The binder covered a surface of the GyrI-like domain-containing protein made up of a helix with small and hydrophobic side chains, the loop that follows it, and a charged patch near the C-terminus. The starting design was a helical minibinder of 81 residues. All structures and effects on binding described here were inferred by computation, not observed in experiments.

Target sequence: MVSKDSFTVDIKLVPELQVAYIPHGGPYKGDTGLFERLFERLFAWAGARNLLQPETKALAVYYADPEVTDESQLSMSVCITVPEGTEAGDSVDVMTLPDGTYAIAHFEIDQDEYEAAWNALYGLWLPESGYQPDNYRAPFELYLNDPREHPQHKHIVDIYLPLESR

Starting binder sequence: SKFDKIVEKLKSLDELAREKGEKFERDVEENPDLTDEEIKEKLMGVVGGLLVMSQNIEDEEERERVAKGLMELQEEIREVN

Computed backbone of the complex, before any changes:
């Protein structure tokens, strides 16, 4: 169970990010094999093109709220950051994640706690924050570790929630 | 296979790279229909993923050593015919 005291939130103006991505429509919740396969394809694509650097970040962008969206209508993209000017190809596309104000929520969670983390951010933090979500930009997860390296196999992840300017 | 030296270098980098290299070897063994190009793509995906993960290594010298090794392996993989 993820409580309000188990994560921290920083509010920052975040610059735009250039990403290469593979979109996925349909069910994804709890499907770790799907995420592994999509990221492996993306890493192979980027490695072949000499696009991977130590500073490259991996992230997932979510386009629909799973709490209110039928599974057949869910949509997400696995992404990596890439240099400006990177060209699409071989079923990998390129887009810009917009700059702006984000709530950046830091979680250290078990594999089965991602839904609870999102619910805590939207249900516990956001109502008391004084901010409104910006519905024109998609939220995303930014992955900070491989949980197999963590002594307790925790997933260290930042959730980026776009906020309207005050 | 033509990738054996690369995989041995990979497995020597650190514990995570050893685990991923061993899993890669099992996956290839269990899928004998994979072409050399498919094996190359799979290995590049493994090495690329490890490079992204190398940022999590706390010790700066170890992080730089592992990242450099993975960058070199990417080049070696690209050069396999």
């Amino acid at each position: 169970m993820v409580s309000k005291d188990s994560f921290t939130v920083d509010i920052k103006l975040v610059p735009e990010l250039q990403v290469a991505y593979i979109p996925h429509g349909g069910p994804y919740k709890g499907d770790t094999g799907l995420f592994e396969r999509l990221f492996e394809r993306l890493f192979a694509w980027a490695g072949a093109r000499n696009l991977l650097q130590p500073e490259t970040k991996a992230l997932a962008v979510y386009y629909a709220d799973p709490e209110v969206t039928d599974e057949s209508q869910l949509s997400m993209s696995v992404c990596i950051t890439v240099p400006e000017g990177t060209e699409a190809g071989d079923s990998v596309d390129v887009m810009t994640l917009p700059d702006g104000t984000y709530a950046i929520a830091h979680f250290e969670i078990d594999q089965d706690e991602y839904e609870a983390a999102w619910n805590a951010l939207y249900g516990l933090w956001l109502p008391e924050s004084g901010y409104q979500p910006d519905n024109y930009r998609a939220p995303f997860e930014l992955y900070l570790n491989d949980p197999r390296e963590h002594p307790q196999h925790k997933h260290i992840v930042d959730i980026y929630l776009p906020l309207e300017s005050r | 296979s033509k990738f054996d030296k690369i995989v041995e270098k990979l497995k020597s980098l650190d514990e995570l790279a050893r685990e991923k290299g061993e899993k890669f070897e099992r996956d290839v063994e269990e899928n004998p229909d994979l072409t050399d190009e498919e094996i190359k793509e799979k290995l590049m995906g493994v090495v690329g993923g490890l490079l992204v993960m190398s940022q999590n290594i706390e010790d700066e010298e170890e992080r730089e050593r592992v990242a450099k090794g993975l960058m070199e392996l990417q080049e070696e993989i690209r050069e396999v015919n």

Binder helix 3 formed the center of the interface. Its Lys42, Met44 and Val52 met the target helix between Glu40 and Gly47, its Leu51 and Gln55 lay on the target loop around Pro54, and its Met53 and Asn56 reached target residues Leu144 to Asp146. On the flanks, binder helix 2 faced the target's charged patch of Asp146, Arg148 and Glu149, while helix 4 brought Arg78 to the end of the target helix. Each variant was made from, and compared with, the best design so far, called the reference.

## Variant 1: R78E

Binder Arg78 hydrogen-bonded to the target's Gly47 backbone and to Asn50, and rested against Ala48. With glutamate in its place, predicted binding was greatly reduced. The complex could not be modelled with confidence. Backbone carbonyls at the end of a helix favor hydrogen-bond donors and positive charge, and glutamate probably failed because it offers neither.

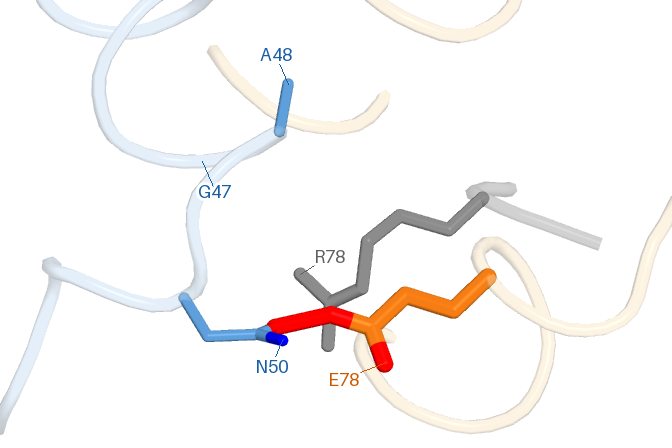
R78E beside target Gly47, Ala48 and Asn50, with the old side chain in gray, the new one in orange and target residues in blue. Dashes in these pictures mark polar contacts in a single prediction; the text goes by what most predictions agree on, which may be fewer bonds.

## Variant 2: L51M

Leu51, in binder helix 3, lay against target Leu52, Gln53 and Pro54. The change to methionine was predicted to be deleterious. No reliable binding arrangement emerged, but branched leucine may fit this loop better than a longer, more flexible chain.

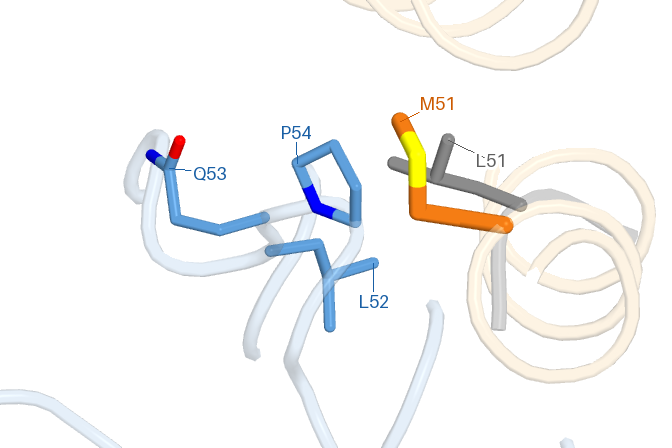
L51M with target Leu52, Gln53 and Pro54.

## Variant 3: K20L

Lys20, in binder helix 2, formed a salt bridge with target Asp146 but also sat near the like charge of target Arg148. The leucine variant was expected to be a stronger binder and became the reference. Leu20 packed against Arg148, suggesting that relief from repulsion and a new nonpolar contact outweighed the lost salt bridge.

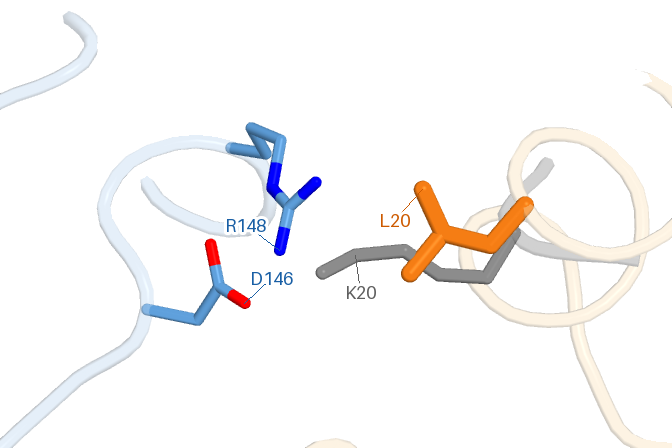
K20L with target Asp146 and Arg148.

## Variant 4: L20P/Q55N

In the new reference, binder Leu20 touched target Arg148, and Gln55 in helix 3 touched target Pro54. Introducing proline and asparagine, respectively, reduced predicted binding. Both new residues only grazed the target, and binder Leu16 and Met53 lost their respective contacts with target Arg148 and Asn145. Proline may have distorted helix 2 and asparagine may have been too short, but their effects were not separated.

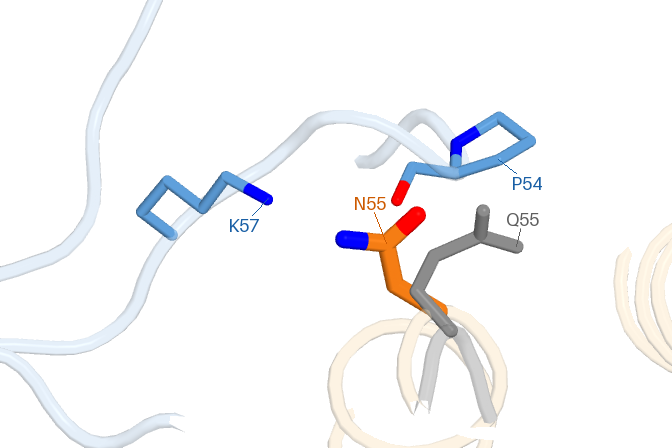
Q55N with target Pro54 and Lys57.

## Variant 5: Q55W

Binder Gln55, resting on target Pro54, was changed to tryptophan. This was predicted to be beneficial and was carried forward. Trp55 spread across target Leu52, Gln53 and Pro54, while binder Leu51 gave up its contacts with the latter two. The broad indole ring plausibly covered more of the loop.

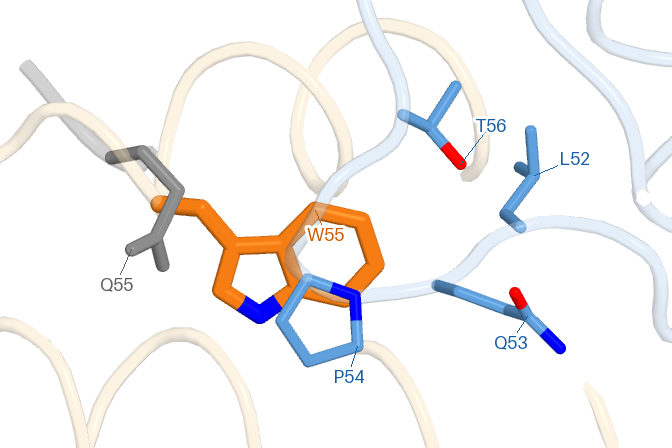
Q55W with target Leu52, Gln53, Pro54 and Thr56.

## Variant 6: R78N

Asparagine replaced binder Arg78, the hydrogen-bond partner of the target's Gly47 backbone and Asn50. The result was expected to be a weaker binder. Asn78 kept both hydrogen bonds and touched target Ala48, while packing shifted elsewhere. Hydrogen bonding alone thus seemed insufficient, and arginine's charge or reach probably mattered too.

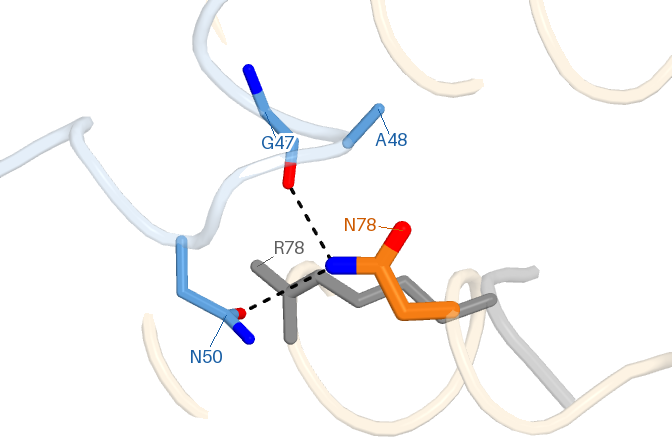
R78N with target Gly47, Ala48 and Asn50.

## Variant 7: G48R

Gly48, in binder helix 3, made only glancing contact with target Phe43 and Leu52. Arginine here was predicted to be strongly deleterious. The binder could no longer be placed reliably on the target. Glycine probably allowed the helix to approach closely, leaving no room for a long, charged side chain.

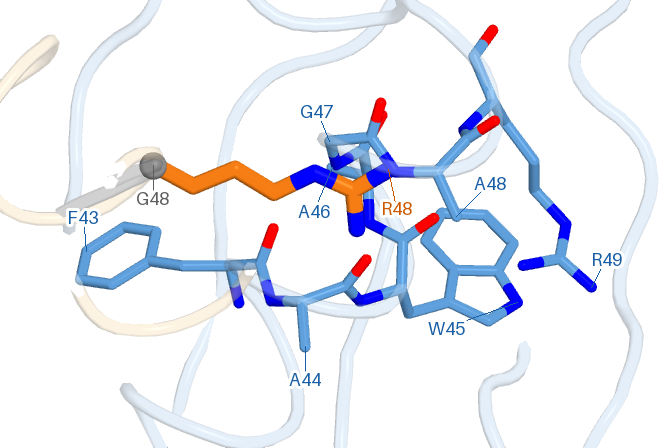
G48R superimposed on the earlier design's pose, with target residues Phe43 to Arg49.

## Variant 8: L16W/N56D

Leu16, in binder helix 2, lay against target Asp146, Arg148 and Glu149, and Asn56 in helix 3 hydrogen-bonded to the backbone of target Leu144. Predicted binding was sharply reduced by the pair of changes. Trp16 touched Arg148 and Glu149, while Asp56 lost the hydrogen bond and sat against target Asn145, near Glu149. Repulsion between the two acids was a plausible cause, although this variant alone could not assign the loss.

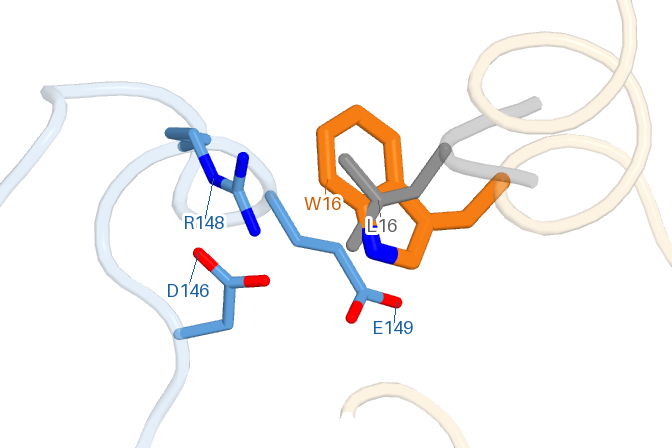
L16W with target Asp146, Arg148 and Glu149.

## Variant 9: L16W

Binder Leu16, on the target's charged patch, was next changed to tryptophan by itself. Predicted binding was essentially unchanged, and the reference was retained. Trp16 touched the same target residues as leucine, Asp146, Arg148 and Glu149, so extra bulk apparently added little. This pointed to N56D as the main liability in variant 8.

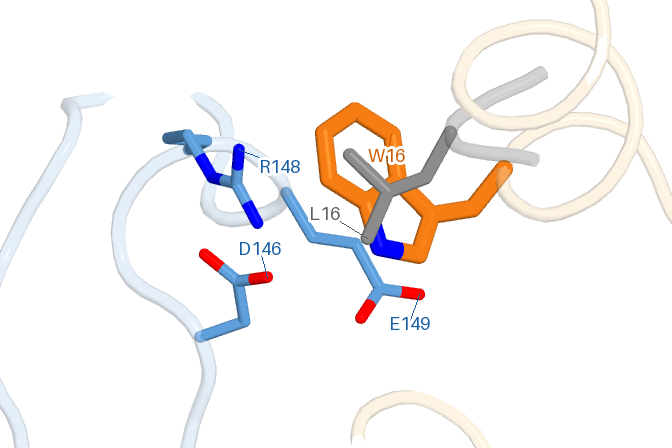
L16W beside target Asp146, Arg148 and Glu149.

## Variant 10: K23R/Q74M

Lys23 in binder helix 2 had no persistent target contact, and Gln74 in helix 4 only brushed target Gly47 and Leu52. Together, the changes improved predicted binding, and both entered the reference. Arg23 formed a salt bridge with target Glu36, despite lying near target Arg148. Met74 settled on Leu52, which binder Val52 and Trp55 no longer touched. Either the new ion pair or the hydrophobic contact could have supplied the gain.

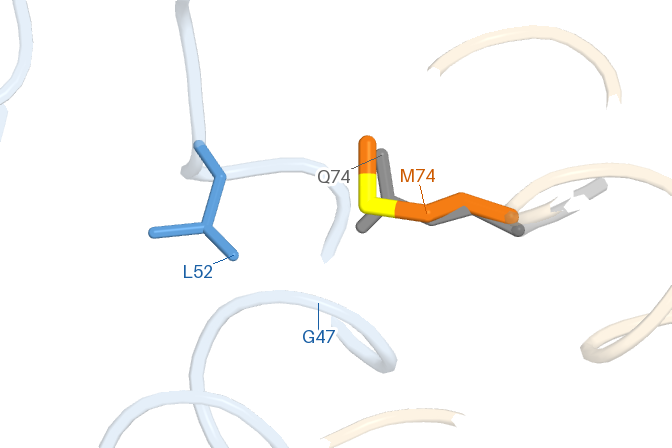
Q74M with target Gly47 and Leu52.

## Variant 11: M44W/W55E

In binder helix 3, Met44 covered target Ala44 and Gly47, and Trp55 now lay on target Pro54 and Glu55. The double change was predicted to be neutral and was not kept. Each new residue retained its predecessor's partners, and binder Glu41 came near target Glu40 and Arg41. Both positions may tolerate these side chains, or opposing effects may have cancelled.

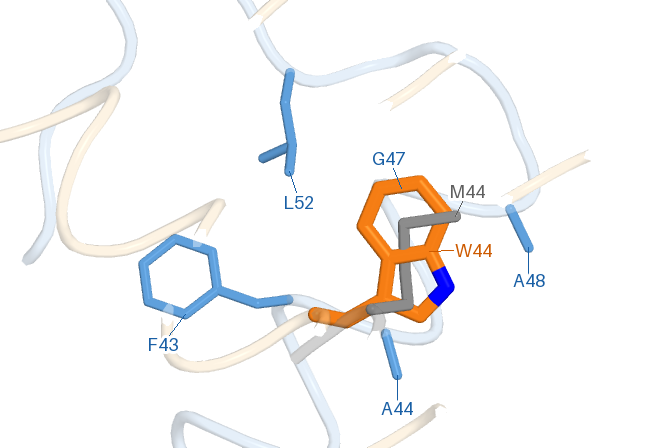
M44W with target Phe43, Ala44, Gly47, Ala48 and Leu52.

## Variant 12: L20K/W55Q

Binder Leu20, against target Arg148, and binder Trp55, against target Pro54 and Glu55, were returned to their starting identities. Predicted binding stayed about the same, so the reference stood. Lys20 regained its salt bridge to target Asp146 and its proximity to Arg148, and Gln55 touched Pro54. The contacts did not explain why undoing two earlier gains cost so little, though their value may have shrunk once binder Arg23 and Met74 were present.

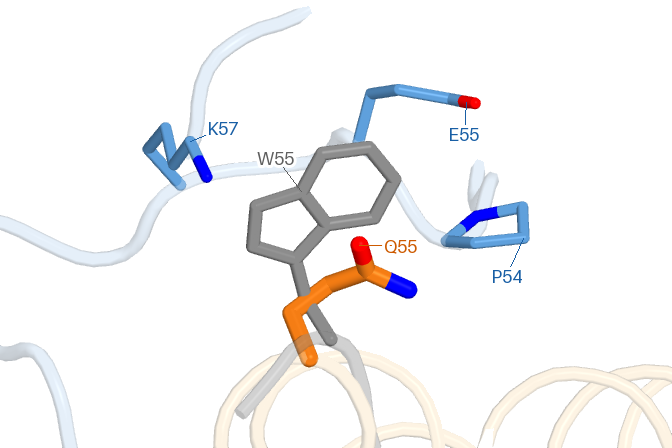
W55Q with target Pro54, Glu55 and Lys57.

## Variant 13: G45F/M74V

Gly45, in binder helix 3, lightly contacted target Glu40, Phe43 and Ala44, and binder Met74 rested on target Leu52. This variant was expected to be a much weaker binder. Phe45 pressed against target Glu36, Phe39, Glu40 and Phe43, and Val74 still reached Leu52, but binder Arg23 lost its salt bridge. The ring may have wedged the helices apart despite its added contacts, although valine, a poor helix former, could share the blame.

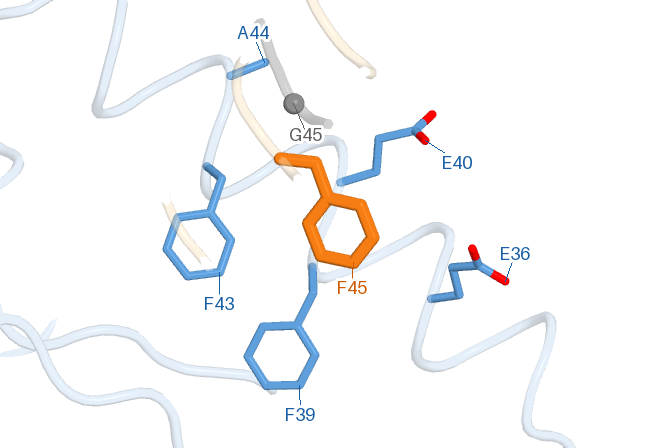
G45F with target Glu36, Phe39, Glu40, Phe43 and Ala44.

## Variant 14: L51I/M74F

Binder Leu51 and Met74 both touched target Leu52, with Leu51 extending to Gln53 and Pro54. Changing them to isoleucine and phenylalanine was predicted to be highly deleterious. No dependable model of the complex resulted. Since both replacements were hydrophobic, shape probably mattered around this loop, as variant 2 had suggested, but neither change could be singled out.

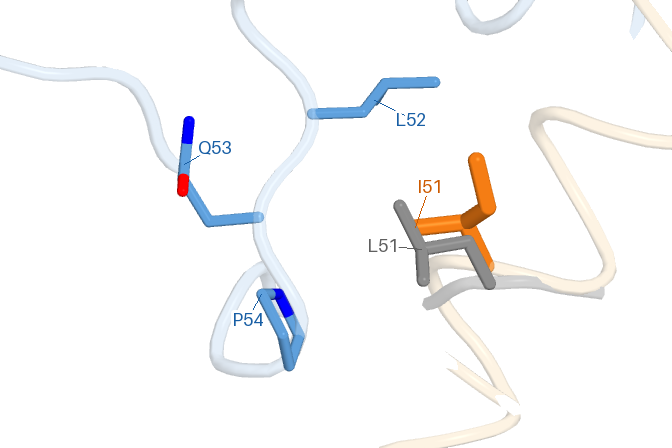
L51I with target Leu52, Gln53 and Pro54.

## Variant 15: N56I

Binder Asn56 hydrogen-bonded to the backbone of target Leu144 and contacted both that residue and Asn145. Isoleucine greatly reduced predicted binding. Ile56 kept only the Asn145 contact, and binder Trp55 exchanged target Pro54 for Leu144. Together with the result for aspartate, this suggested that the site preferred a neutral, polar amide.

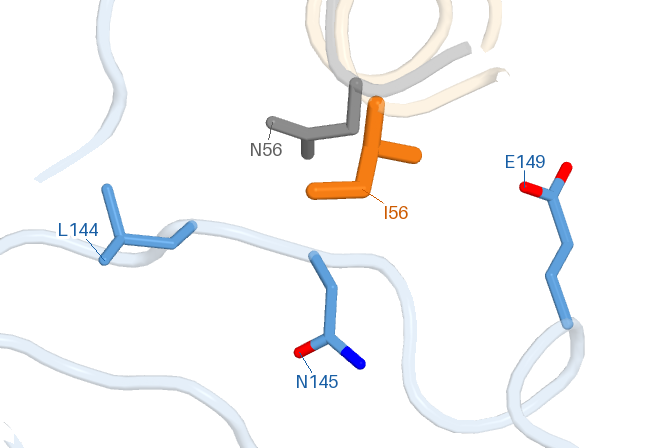
N56I with target Leu144, Asn145 and Glu149.

## Variant 16: R78S

Binder Arg78, still engaged with target Gly47, Ala48 and Asn50, was changed to serine. The change was predicted to be deleterious. Ser78 made no lasting contact with the target, presumably because it was too short to span the gap.

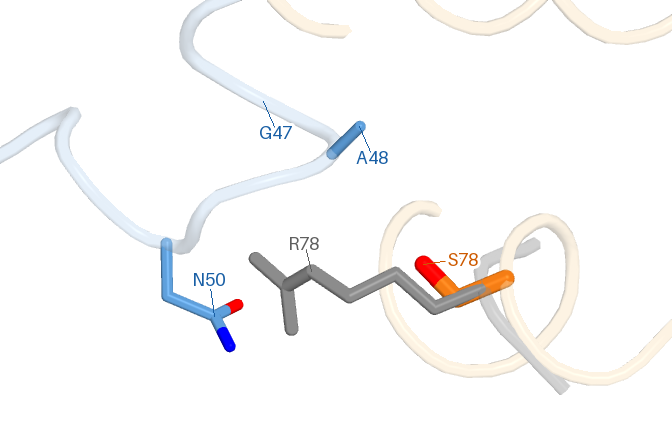
R78S with target Gly47, Ala48 and Asn50.

## Variant 17: L16H/W55Q

Binder Leu16 contacted target Asp146, Arg148 and Glu149, and binder Trp55 contacted target Pro54 and Glu55. With histidine and glutamine, the design was expected to be a stronger binder, and it became the reference. His16 hydrogen-bonded to Asp146 while still touching Arg148 and Glu149. Gln55 rested on Pro54, and binder Asn56 lost its hydrogen bond to target Leu144. A polar partner for Asp146 was a plausible source of the gain, but L16H was not tested alone.

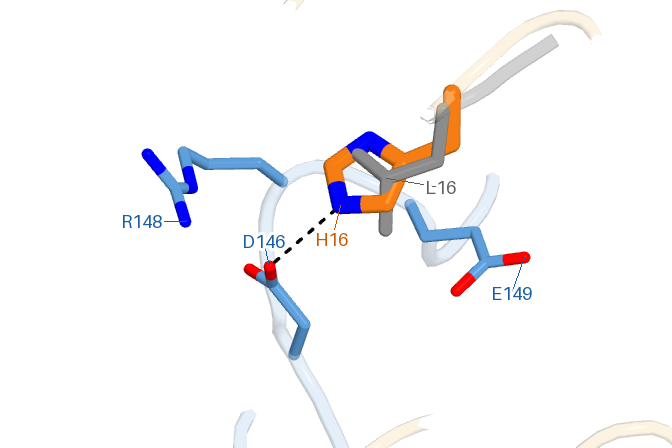
L16H with target Asp146, Arg148 and Glu149.

## Variant 18: M44S

Binder Met44 lay over target Ala44 and Gly47. With serine there, predicted binding was much reduced. Ser44 reached only Ala44, and binder Met74 moved from target Leu52 to Gly47, although binder Asn56 recovered its backbone hydrogen bond. These small target residues probably leave a shallow hollow that takes a large nonpolar side chain to fill.

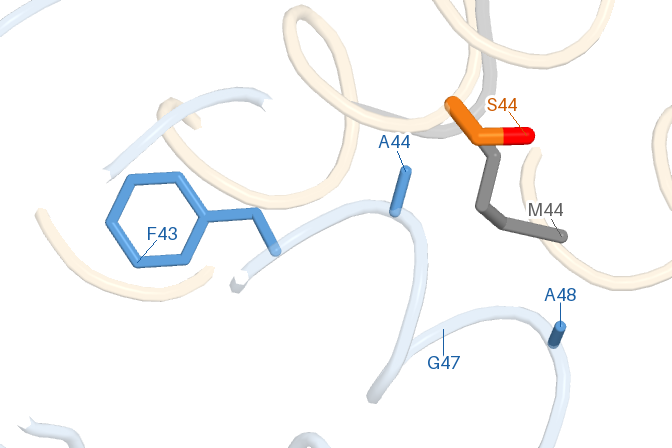
M44S with target Phe43, Ala44, Gly47 and Ala48.

## Final design and target preferences

Variant 17 was the best design overall. It differed from the start by L16H/K20L/K23R/Q74M, had a confidently modelled interface and was expected to be a much stronger binder.

Final binder sequence: SKFDKIVEKLKSLDEHARELGERFERDVEENPDLTDEEIKEKLMGVVGGLLVMSQNIEDEEERERVAKGLMELMEEIREVN

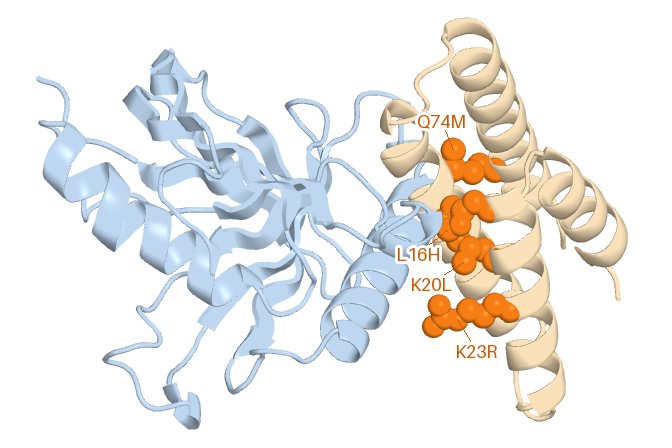
The whole final complex, with the target in pale blue, the binder in pale orange and side chains that differ from the start as orange spheres.

The predictions favored a closely fitted hydrophobic center: a large nonpolar side chain at binder position 44 over target Ala44 and Gly47, and leucine at position 51 on the target loop from Leu52 to Pro54. Two polar binder residues flanked it. Arg78, at the end of the target helix, outperformed every replacement tried, and Asn56 was preferred beside target Asn145, even though its hydrogen bond was absent from the final model.

Binder Met74 on target Leu52 and binder Arg23 opposite target Glu36 were favored as a pair. At the charged patch, the best design offered the hydrogen-bonding His16 to target Asp146, while preferences at binder positions 20 and 55 appeared to depend on context. Binder Lys42, Val52, Met53 and Ala67 also made contacts but were never varied.

The predictions argued against acidic residues at binder positions 56 and 78, isoleucine at 56, short side chains at 44 and 78, and reshaping Leu51. Bulk in place of binder Gly48 was also disfavored, as were, on the weaker evidence of paired changes, bulk at Gly45 and proline in helix 2.